# Fitting a helical minibinder to an HK97 gp10 family protein

The site on this HK97 gp10 family phage protein, from Actinomycetota, mixes leucine-rich helical surface with acidic and basic side chains. A binder has to cover the greasy parts without stranding a charge or meeting it with one of the same sign.

Target sequence: MERAAVDIDLLAASLRADSSDAGTFVEGLARKLEDLLPGRVKVQRSRSGMFGPKVVRKIAVEAGGQRLELQRTEGNAVETKLARVSGGIVLKSEPVTTDVWLSTLGQVLQAEAERSEQIRQALERLLLN

Starting binder, 63 residues in two helices: MDELDRLYVRLFLLILARDVYRHRVRRRRGAGAEEDEEELREIYEAIEDTYRRIRRVVERRLA

Folding the sequences together gives this model.
């Protein structure tokens, strides 16, 4: 039984408990999503301080009439939201828990992988790194 | 079909967990470090298992 390895709730709890983990998660997520779903992911970056490196502040994924948003808040915590989108207009944006957000992302990836062999192959390439 | 898509979703989530725990293991010392290393080891094993399942499904569909 590999419960800990597949437990979305445990991963979400870990991200809330450790702000350094949140930063690592957000940077890795942005990179992987940009590679996996080119053209469907927008990543906003800004500097950490006047001379600091640019870091990811917000990730948005648009698929299936939804916009999945994840952004860093003060103290390196994350805030996750889901929004309905019609014709490029955000109809309603709601904060959701990280575990709901991750589950929704998984459903989006499942739907995209069902429709595209290229996305399936991209996921495999991410593993072999 | 449903199995393959579920396996890819699982794999993506495991990759994210790997990155988090890799970073955590590098930073932590003392109490809790062994638990973090054990969890990372379990994540690597789950990734490999998930990848092998994906390959078996893909190969059967293409055969």
């Amino acid at each position: 039984m590999e419960r800990a390895a597949v437990d979305i709730d445990l991963l979400a709890a870990s991200l809330r408990a450790d702000s350094s983990d949140a930063g690592t998660f957000v940077e890795g997520l942005a990179r992987k999503l940009e590679d996996l779903l080119p053209g469907r992911v927008k990543v906003q970056r800004s500097r950490s301080g006047m001379f600091g490196p640019k870091v990811v502040r917000k990730i948005a994924v648009e698929a299936g009439g939804q916009r999945l948003e994840l952004q860093r808040t003060e103290g390196n915590a994350v805030e996750t939201k889901l929004a309905r989108v019609s014709g490029g207009i955000v109809l309603k944006s709601e904060p959701v828990t990280t575990d709901v957000w991750l589950s929704t992302l998984g459903q989006v990836l499942q739907a995209e992988a069902e429709r595209s062999e290229q996305i399936r192959q991209a996921l495999e390439r991410l593993l072999l790194n | 079909m449903d199995e393959l898509d579920r396996l890819y979703v699982r794999l993506f989530l495991l990759i994210l967990a790997r990155d988090v725990y890799r970073h955590r293991v590098r930073r932590r010392r003392g109490a809790g470090a062994e638990e973090d290393e054990e969890e990372l080891r379990e994540i690597y094993e789950a990734i490999e298992d998930t990848y092998r399942r994906i390959r078996r499904v893909v190969e059967r569909r293409l055969a």

All structures and outcomes here come from prediction, and real binding may differ. Edits always name binder residues, and each mutant is built on and compared with the working design, the best so far.

## Along the first helix

We begin with Asp5Val + Ile15Gln. Asp5 forms a salt bridge with target Arg120 and a hydrogen bond to the backbone of Glu114, but sits near that glutamate's negative charge. Ile15 lies against target Lys32, Leu126 and Leu127. The mutant is a far better predicted binder and becomes the working design. Val5 fits among target Gln110, Ala113, Glu114 and Arg120, while Gln15 hydrogen-bonds to Lys32 and the Leu127 backbone. Relief of repulsion and the new hydrogen bonds may both help, evidently outweighing the loss of salt bridges from binder Asp5 and Asp19.

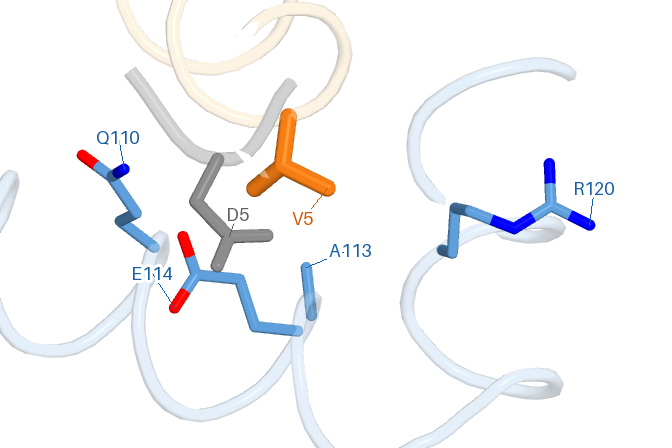
Asp5Val beside target Gln110, Ala113, Glu114 and Arg120, with the old side chain gray, the new one orange and target residues blue. Dashes in these pictures mark polar contacts in a single prediction; the text follows the consensus of the predictions, so the two can differ.

Leu13Phe enlarges a side chain that touches only target Ile8. This is a better predicted binder, and the edit stays. The ring keeps Ile8 and also reaches target Leu11, Leu102, Leu105 and Gly106, apparently filling a hydrophobic space that leucine leaves open.

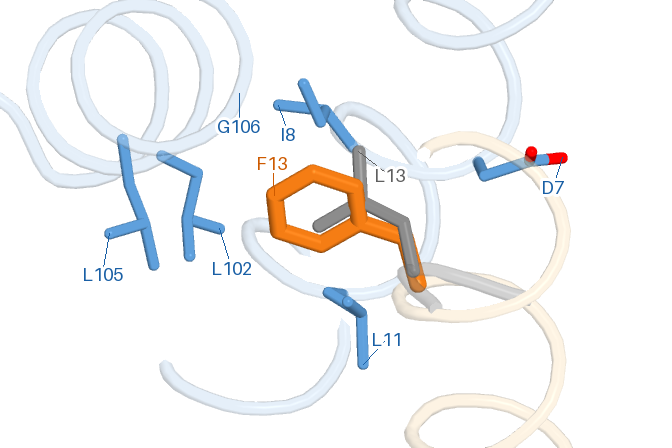
Leu13Phe among target Asp7, Ile8, Leu11, Leu102, Leu105 and Gly106.

## The flank and the second helix

In Ala17Leu + Gly30Glu, the alanine touches target Leu11 and the loop glycine has no lasting contact. Predicted binding is about the same, so neither edit is kept. Leu17 adds target Asp7 and Leu10, and Glu30 stays clear. Binder Leu16 and Glu39 lose contact with those same two leucines, so the packing may simply be redistributed.

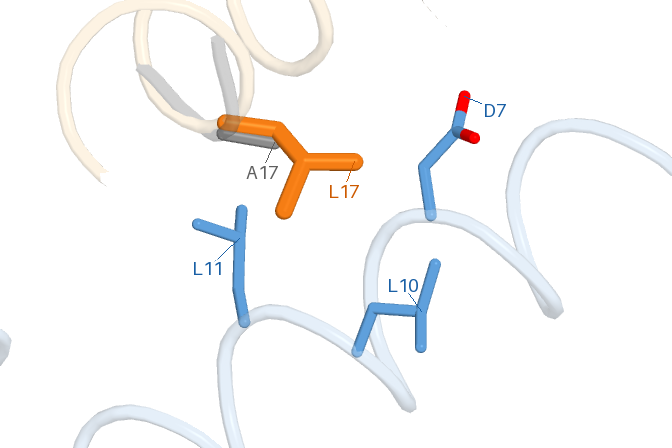
Ala17Leu with target Asp7, Leu10 and Leu11.

Next comes Tyr21Trp + Tyr51Glu. Tyr21 grazes target Leu10 and Ser14, and Tyr51 rests on target Leu128. The result is a comparable predicted binder, and the working design stands. Trp21 sits more firmly on its two neighbours while Glu51 nearly lets go of its own, perhaps an even trade.

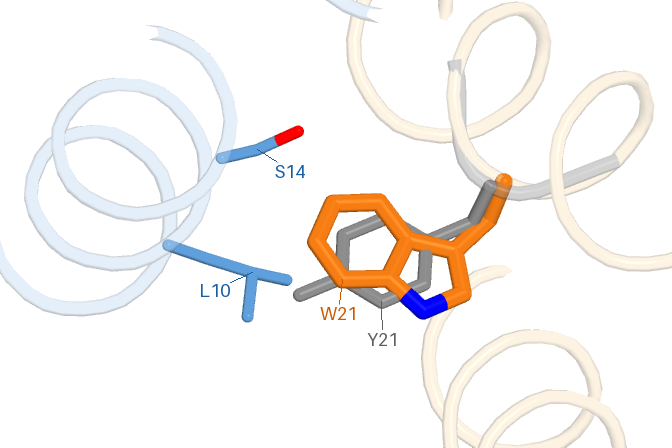
Tyr21Trp next to target Leu10 and Ser14.

Leu62Ala trims a residue at the end of the second helix with no steady hold on the target. It makes no real difference to predicted binding and is not kept. The alanine makes no contact either, as expected outside the interface.

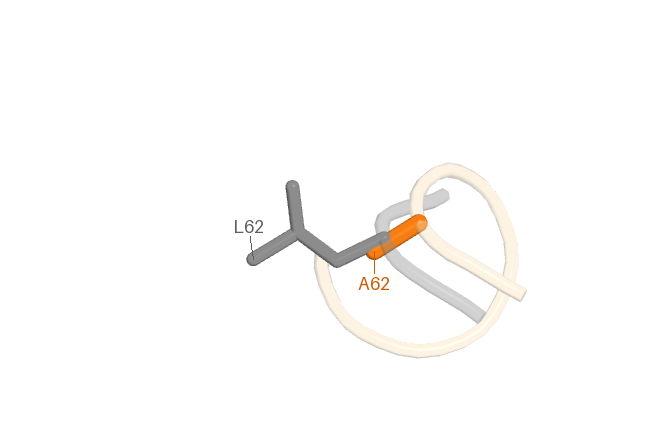
Leu62Ala, with no target residue near enough to draw.

## The middle of the interface

Val9Gln + Leu16Glu changes two nonpolar residues. Val9 lies on target Gly106, Leu109 and Gln110, and Leu16 on target Leu11, Phe25, Gly28, Leu29 and Lys32. The mutant is a far poorer predicted binder and is dropped. Gln9 retains only Gly106, and Glu16 gains a salt bridge with Lys32 but loses Leu29. One ion pair probably cannot repay the cost of taking water from polar groups on a greasy surface.

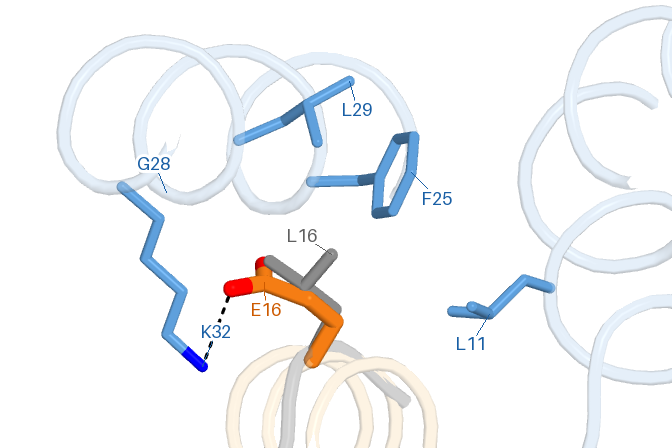
Leu16Glu with target Leu11, Phe25, Gly28, Leu29 and Lys32.

With Leu14His + Ile54Met, the residues replaced touch target Asp7 and Leu128 respectively. This one is a poorer predicted binder, so it is set aside. His14 hydrogen-bonds to Asp7 and reaches target Arg3, which also gains salt bridges with binder Glu39 and Glu42, and Met54 keeps Leu128. The contacts do not clearly explain the decline, though binder Phe13 and Val20 each lose some packing.

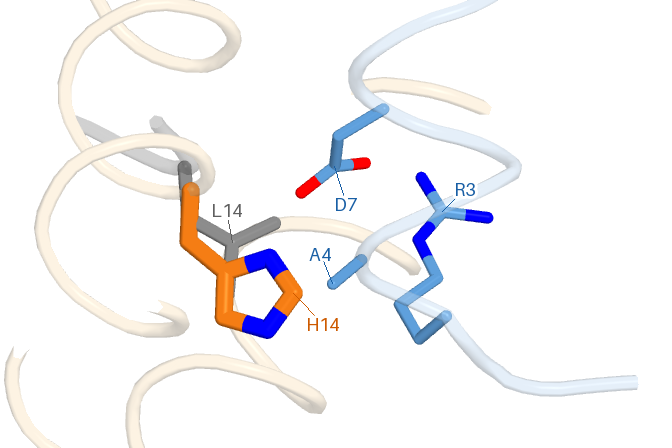
Leu14His near target Arg3, Ala4 and Asp7.

Phe12Val + Leu14Arg + Tyr21Gln + His23Thr comes next. Phe12 is surrounded by target Leu29, Lys32, Leu33, Leu109, Leu126 and Leu127. Leu14 touches target Asp7, while Tyr21 and His23 only skim the surface. A far poorer predicted binder results, and we leave it. Val12 reaches only Lys32, Gln21 loses contact and Thr23 remains marginal. The vacated leucine pocket is the likeliest cause, and a salt bridge from Arg14 to Asp7 does not rescue the mutant.

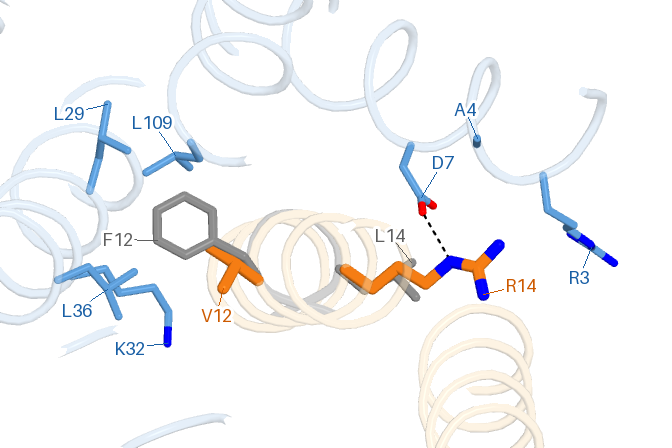
Phe12Val and Leu14Arg with target Arg3, Ala4, Asp7, Leu29, Lys32, Leu36 and Leu109.

Met1Trp + Phe12Ile pairs a change to the same ring with one at the first residue, which has no steady contact. It is a much poorer predicted binder and is discarded. Trp1 finds target Arg120 and Glu124, but Ile12 only brushes Lys32, Leu36, Leu123 and Leu126. Being hydrophobic seems insufficient here without the ring's reach.

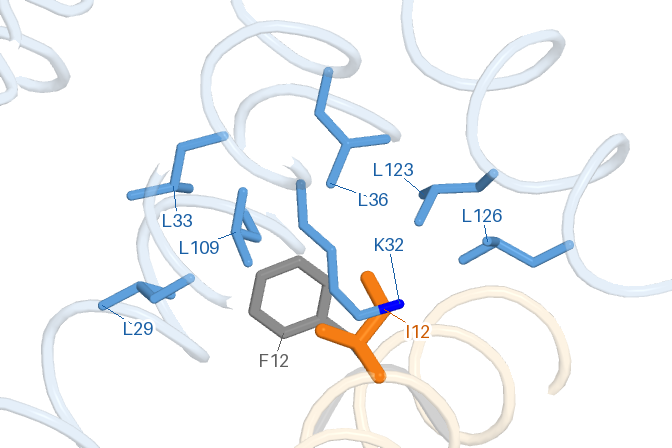
Phe12Ile among target Leu29, Lys32, Leu33, Leu36, Leu109, Leu123 and Leu126.

Met1Ala + Phe12Met + Phe13Met + Leu16Met alters the free first residue and three neighbours seated on the target's leucines: Phe12 by Leu29 and Leu109, Phe13 by Leu102 and Leu105, and Leu16 by Leu11 and Leu29. The mutant is a far poorer predicted binder and goes no further. Ala1 stays free, Met12 loses target Leu29, Leu33 and Leu127, Met13 touches only Asp7 and Leu11, and Met16 gives up Leu11 and Gly28. Flexible chains probably fill these spaces less well, though the blame cannot be divided.

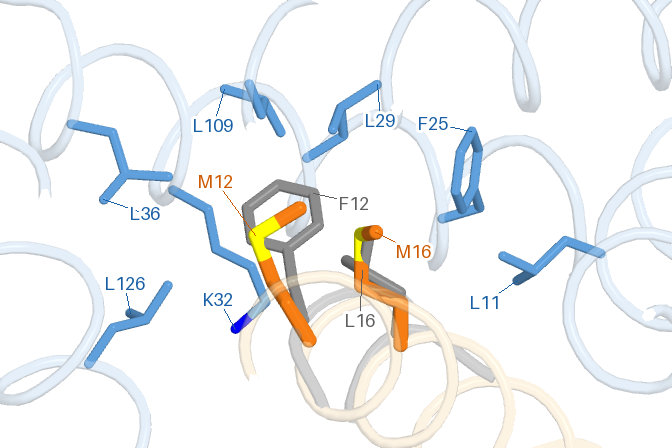
Phe12Met and Leu16Met with target Leu11, Phe25, Leu29, Lys32, Leu36, Leu109 and Leu126.

## The polar edges and their neighbours

In Leu16Phe + Arg24Glu, the leucine comes from the patch around target Phe25 and Leu29, and the arginine makes a hydrogen bond to target Ser14 and a salt bridge with Asp21. The pair gives a much poorer predicted binder and is not adopted. Glu24 loses both bonds and faces Asp21 with a like charge, a likely penalty. Phe16 keeps the leucine's partners but may crowd its neighbours, since binder Phe12 loses target Leu33 and Phe13 loses Leu102.

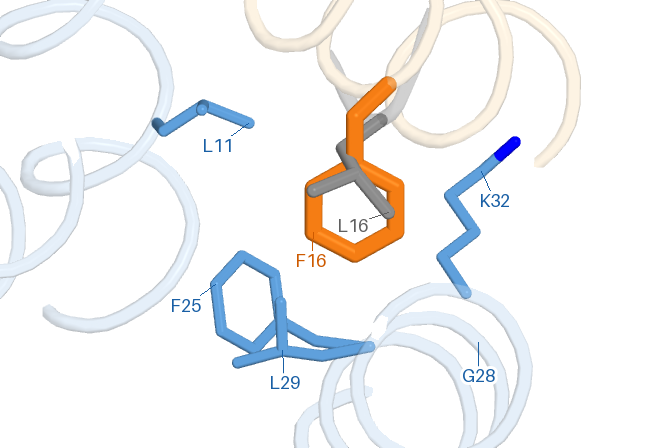
Leu16Phe against target Leu11, Phe25, Gly28, Leu29 and Lys32.

Now take Met1Ser + Tyr8Leu + Ala17Leu + Ala31Arg. Tyr8 lies on target Leu123, Glu124 and Leu128 and hydrogen-bonds to the glutamate. Ala17 touches target Leu11, and the other two have no lasting contacts. The mutant is a better predicted binder, and all four edits enter the working design. Leu8 gives up the hydrogen bond and trades Leu128 for Leu127, while Leu17 again spans Asp7, Leu10 and Leu11. Ser1 grazes target Gln110 and Glu114, and Arg31 stays clear. Binder Phe12 gains target Leu36, and Gln15 bonds to the Leu126 backbone. The helix may be seated better, but no single edit can be credited, and Leu17 brought no net gain in its earlier pairing.

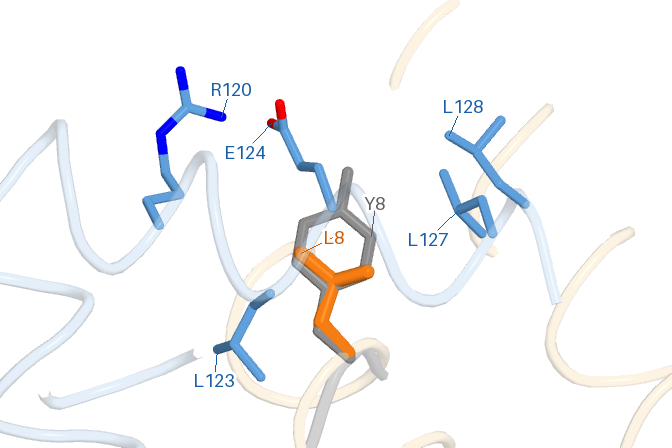
Tyr8Leu beside target Arg120, Leu123, Glu124, Leu127 and Leu128.

Leu11Phe replaces a binder leucine that touches target Leu126. It is neither a better nor a poorer predicted binder, so leucine stays. The ring adds target Leu127, but binder Phe13 and Gln15 lose some packing, which may cancel the gain.

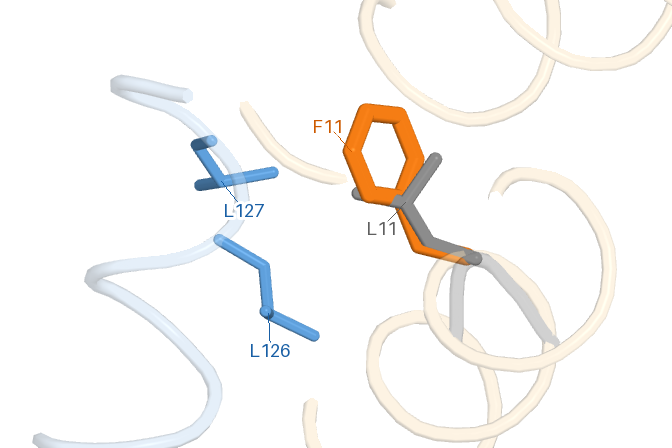
Leu11Phe with target Leu126 and Leu127.

In Leu4Lys + Leu8Ala + Leu16Val + Asp19Ser, Leu4 skims target Arg120 and Glu124, and Asp19 skims Thr24. Leu8 covers target Leu123, Glu124 and Leu127, and Leu16 covers Phe25, Gly28, Leu29 and Lys32. This is a far poorer predicted binder, and it is dropped. Lys4 forms a salt bridge with Glu124 and Ser19 remains marginal, but Ala8 holds only Leu123, and Val16 loses Gly28 and Leu29 while gaining target Leu11. Shortening the two leucines probably leaves gaps.

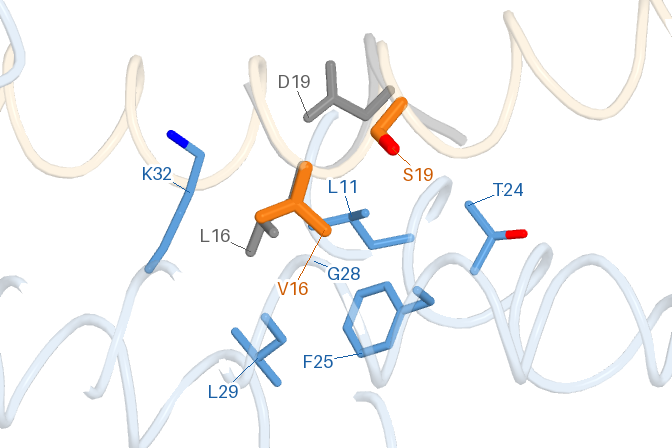
Leu16Val and Asp19Ser with target Leu11, Thr24, Phe25, Gly28, Leu29 and Lys32.

## The leucine patches and their charged borders

Arg10Asp + Phe13Glu replaces an arginine lying against the like-charged target Arg3 and the ring that covers target Leu102, Leu105 and Gly106. The mutant is a poorer predicted binder and is not kept. Asp10 makes no steady contact, and Glu13 touches only target Leu11. Any relief of repulsion seems outweighed by uncovering the hydrophobic patch.

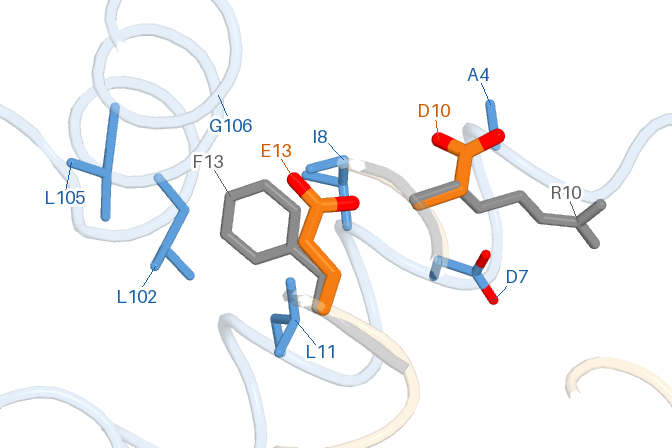
Phe13Glu and Arg10Asp with target Ala4, Asp7, Ile8, Leu11, Leu102, Leu105 and Gly106.

Leu11Ala + Leu16Phe + Leu17Ile + Ile43Arg changes three interface leucines and an isoleucine that does not engage the target. Binder Leu11 touches target Leu126, Leu16 the Phe25 patch, and Leu17 target Asp7, Leu10 and Leu11. Here we get a poorer predicted binder, and the working design stands. Ala11 only grazes target Leu127, Ile17 loses Leu10 and Arg43 stays clear. Phe16 adds target Leu11, yet binder Phe12 again loses Leu33, so crowding may compound the thinner packing.

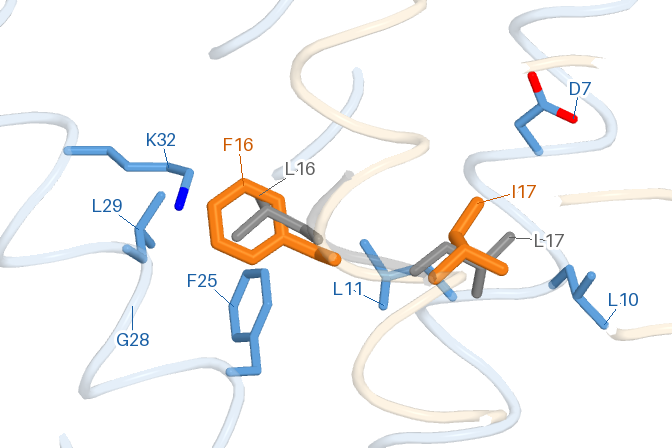
Leu16Phe and Leu17Ile with target Asp7, Leu10, Leu11, Phe25, Gly28, Leu29 and Lys32.

Arg10Met + Phe12Tyr removes the charge beside target Arg3 and adds a hydroxyl to the ring held by target Leu29, Lys32, Leu33, Leu36, Leu109 and Leu126. It proves a far poorer predicted binder and is discarded. Met10 touches target Ala4, while Tyr12 gains Leu127 but loses Leu33 and Leu126. The hydroxyl finds no hydrogen bond with the target and is probably costly to bury, although Met10 could contribute.

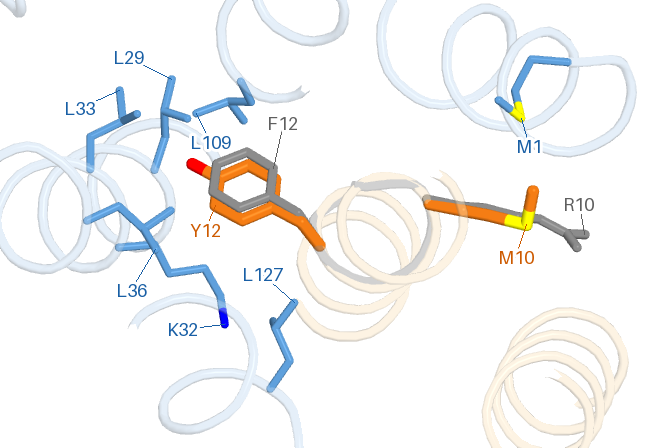
Phe12Tyr and Arg10Met with target Met1, Leu29, Lys32, Leu33, Leu36, Leu109 and Leu127.

In Tyr21Trp + Arg24Glu + Ile43Glu + Ala46Met, Arg24 is the residue bonded to target Ser14 and Asp21. Tyr21 brushes target Leu10 and Ser14, Ala46 brushes Arg3, and Ile43 is free. The mutant is a much poorer predicted binder and is left behind. Trp21 only grazes Ser14, Glu43 and Met46 make no steady contact, and Glu24 sits near both target Asp18 and Asp21. Since Trp21 was tolerated in an earlier mutant, charge reversal is the leading suspect.

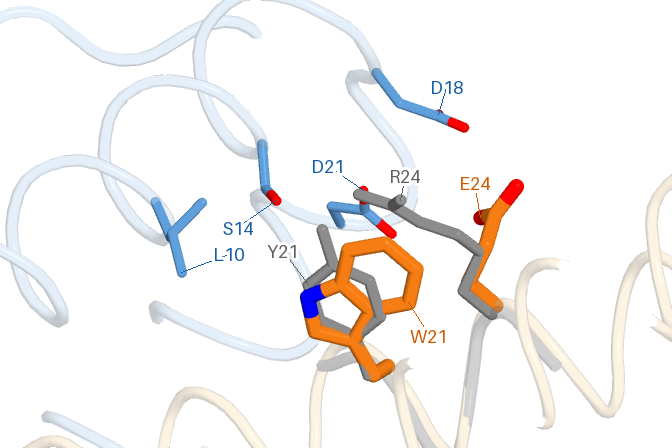
Arg24Glu and Tyr21Trp near target Leu10, Ser14, Asp18 and Asp21.

## The whole interface

The best design carries Met1Ser + Asp5Val + Tyr8Leu + Leu13Phe + Ile15Gln + Ala17Leu + Ala31Arg. It is a far better predicted binder than the start, and its interface is modelled with confidence.

Final sequence: SDELVRLLVRLFFLQLLRDVYRHRVRRRRGRGAEEDEEELREIYEAIEDTYRRIRRVVERRLA

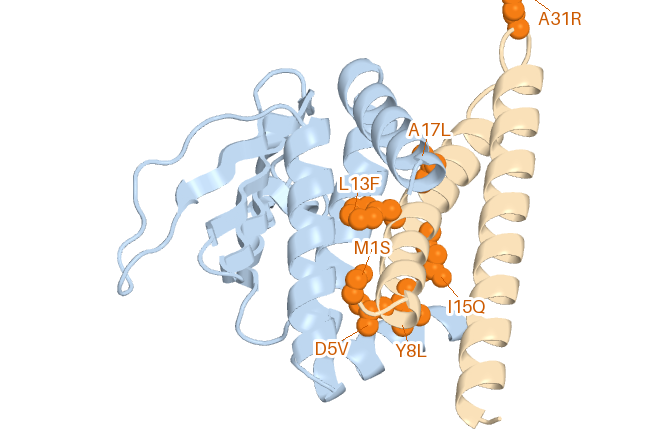
The final complex, with the target pale blue, the binder pale orange and the side chains that differ from the start as orange spheres.

The predictions favor a hydrophobic stripe along the binder's first helix. Phe12 fills the pocket by target Leu29, Leu33 and Leu109, and Phe13, the only improvement traced to a single edit, covers Leu102, Leu105 and Gly106. Leu16 suits the Phe25 patch, with Val5, Leu8, Val9 and Leu17 extending the stripe. Every mutant that replaces Phe12 or Leu16 fares worse, though always alongside other edits.

At the margins, the predictions favor an uncharged residue at binder position 5 near target Glu114, a glutamine at 15 bonding to target Lys32 and nearby backbone, and arginines at 24, 27 and 28 facing target Asp18 and Asp21. They argue against an acid at position 24, against polar or undersized side chains in the stripe, and against trading hydrophobic fit for an extra salt bridge.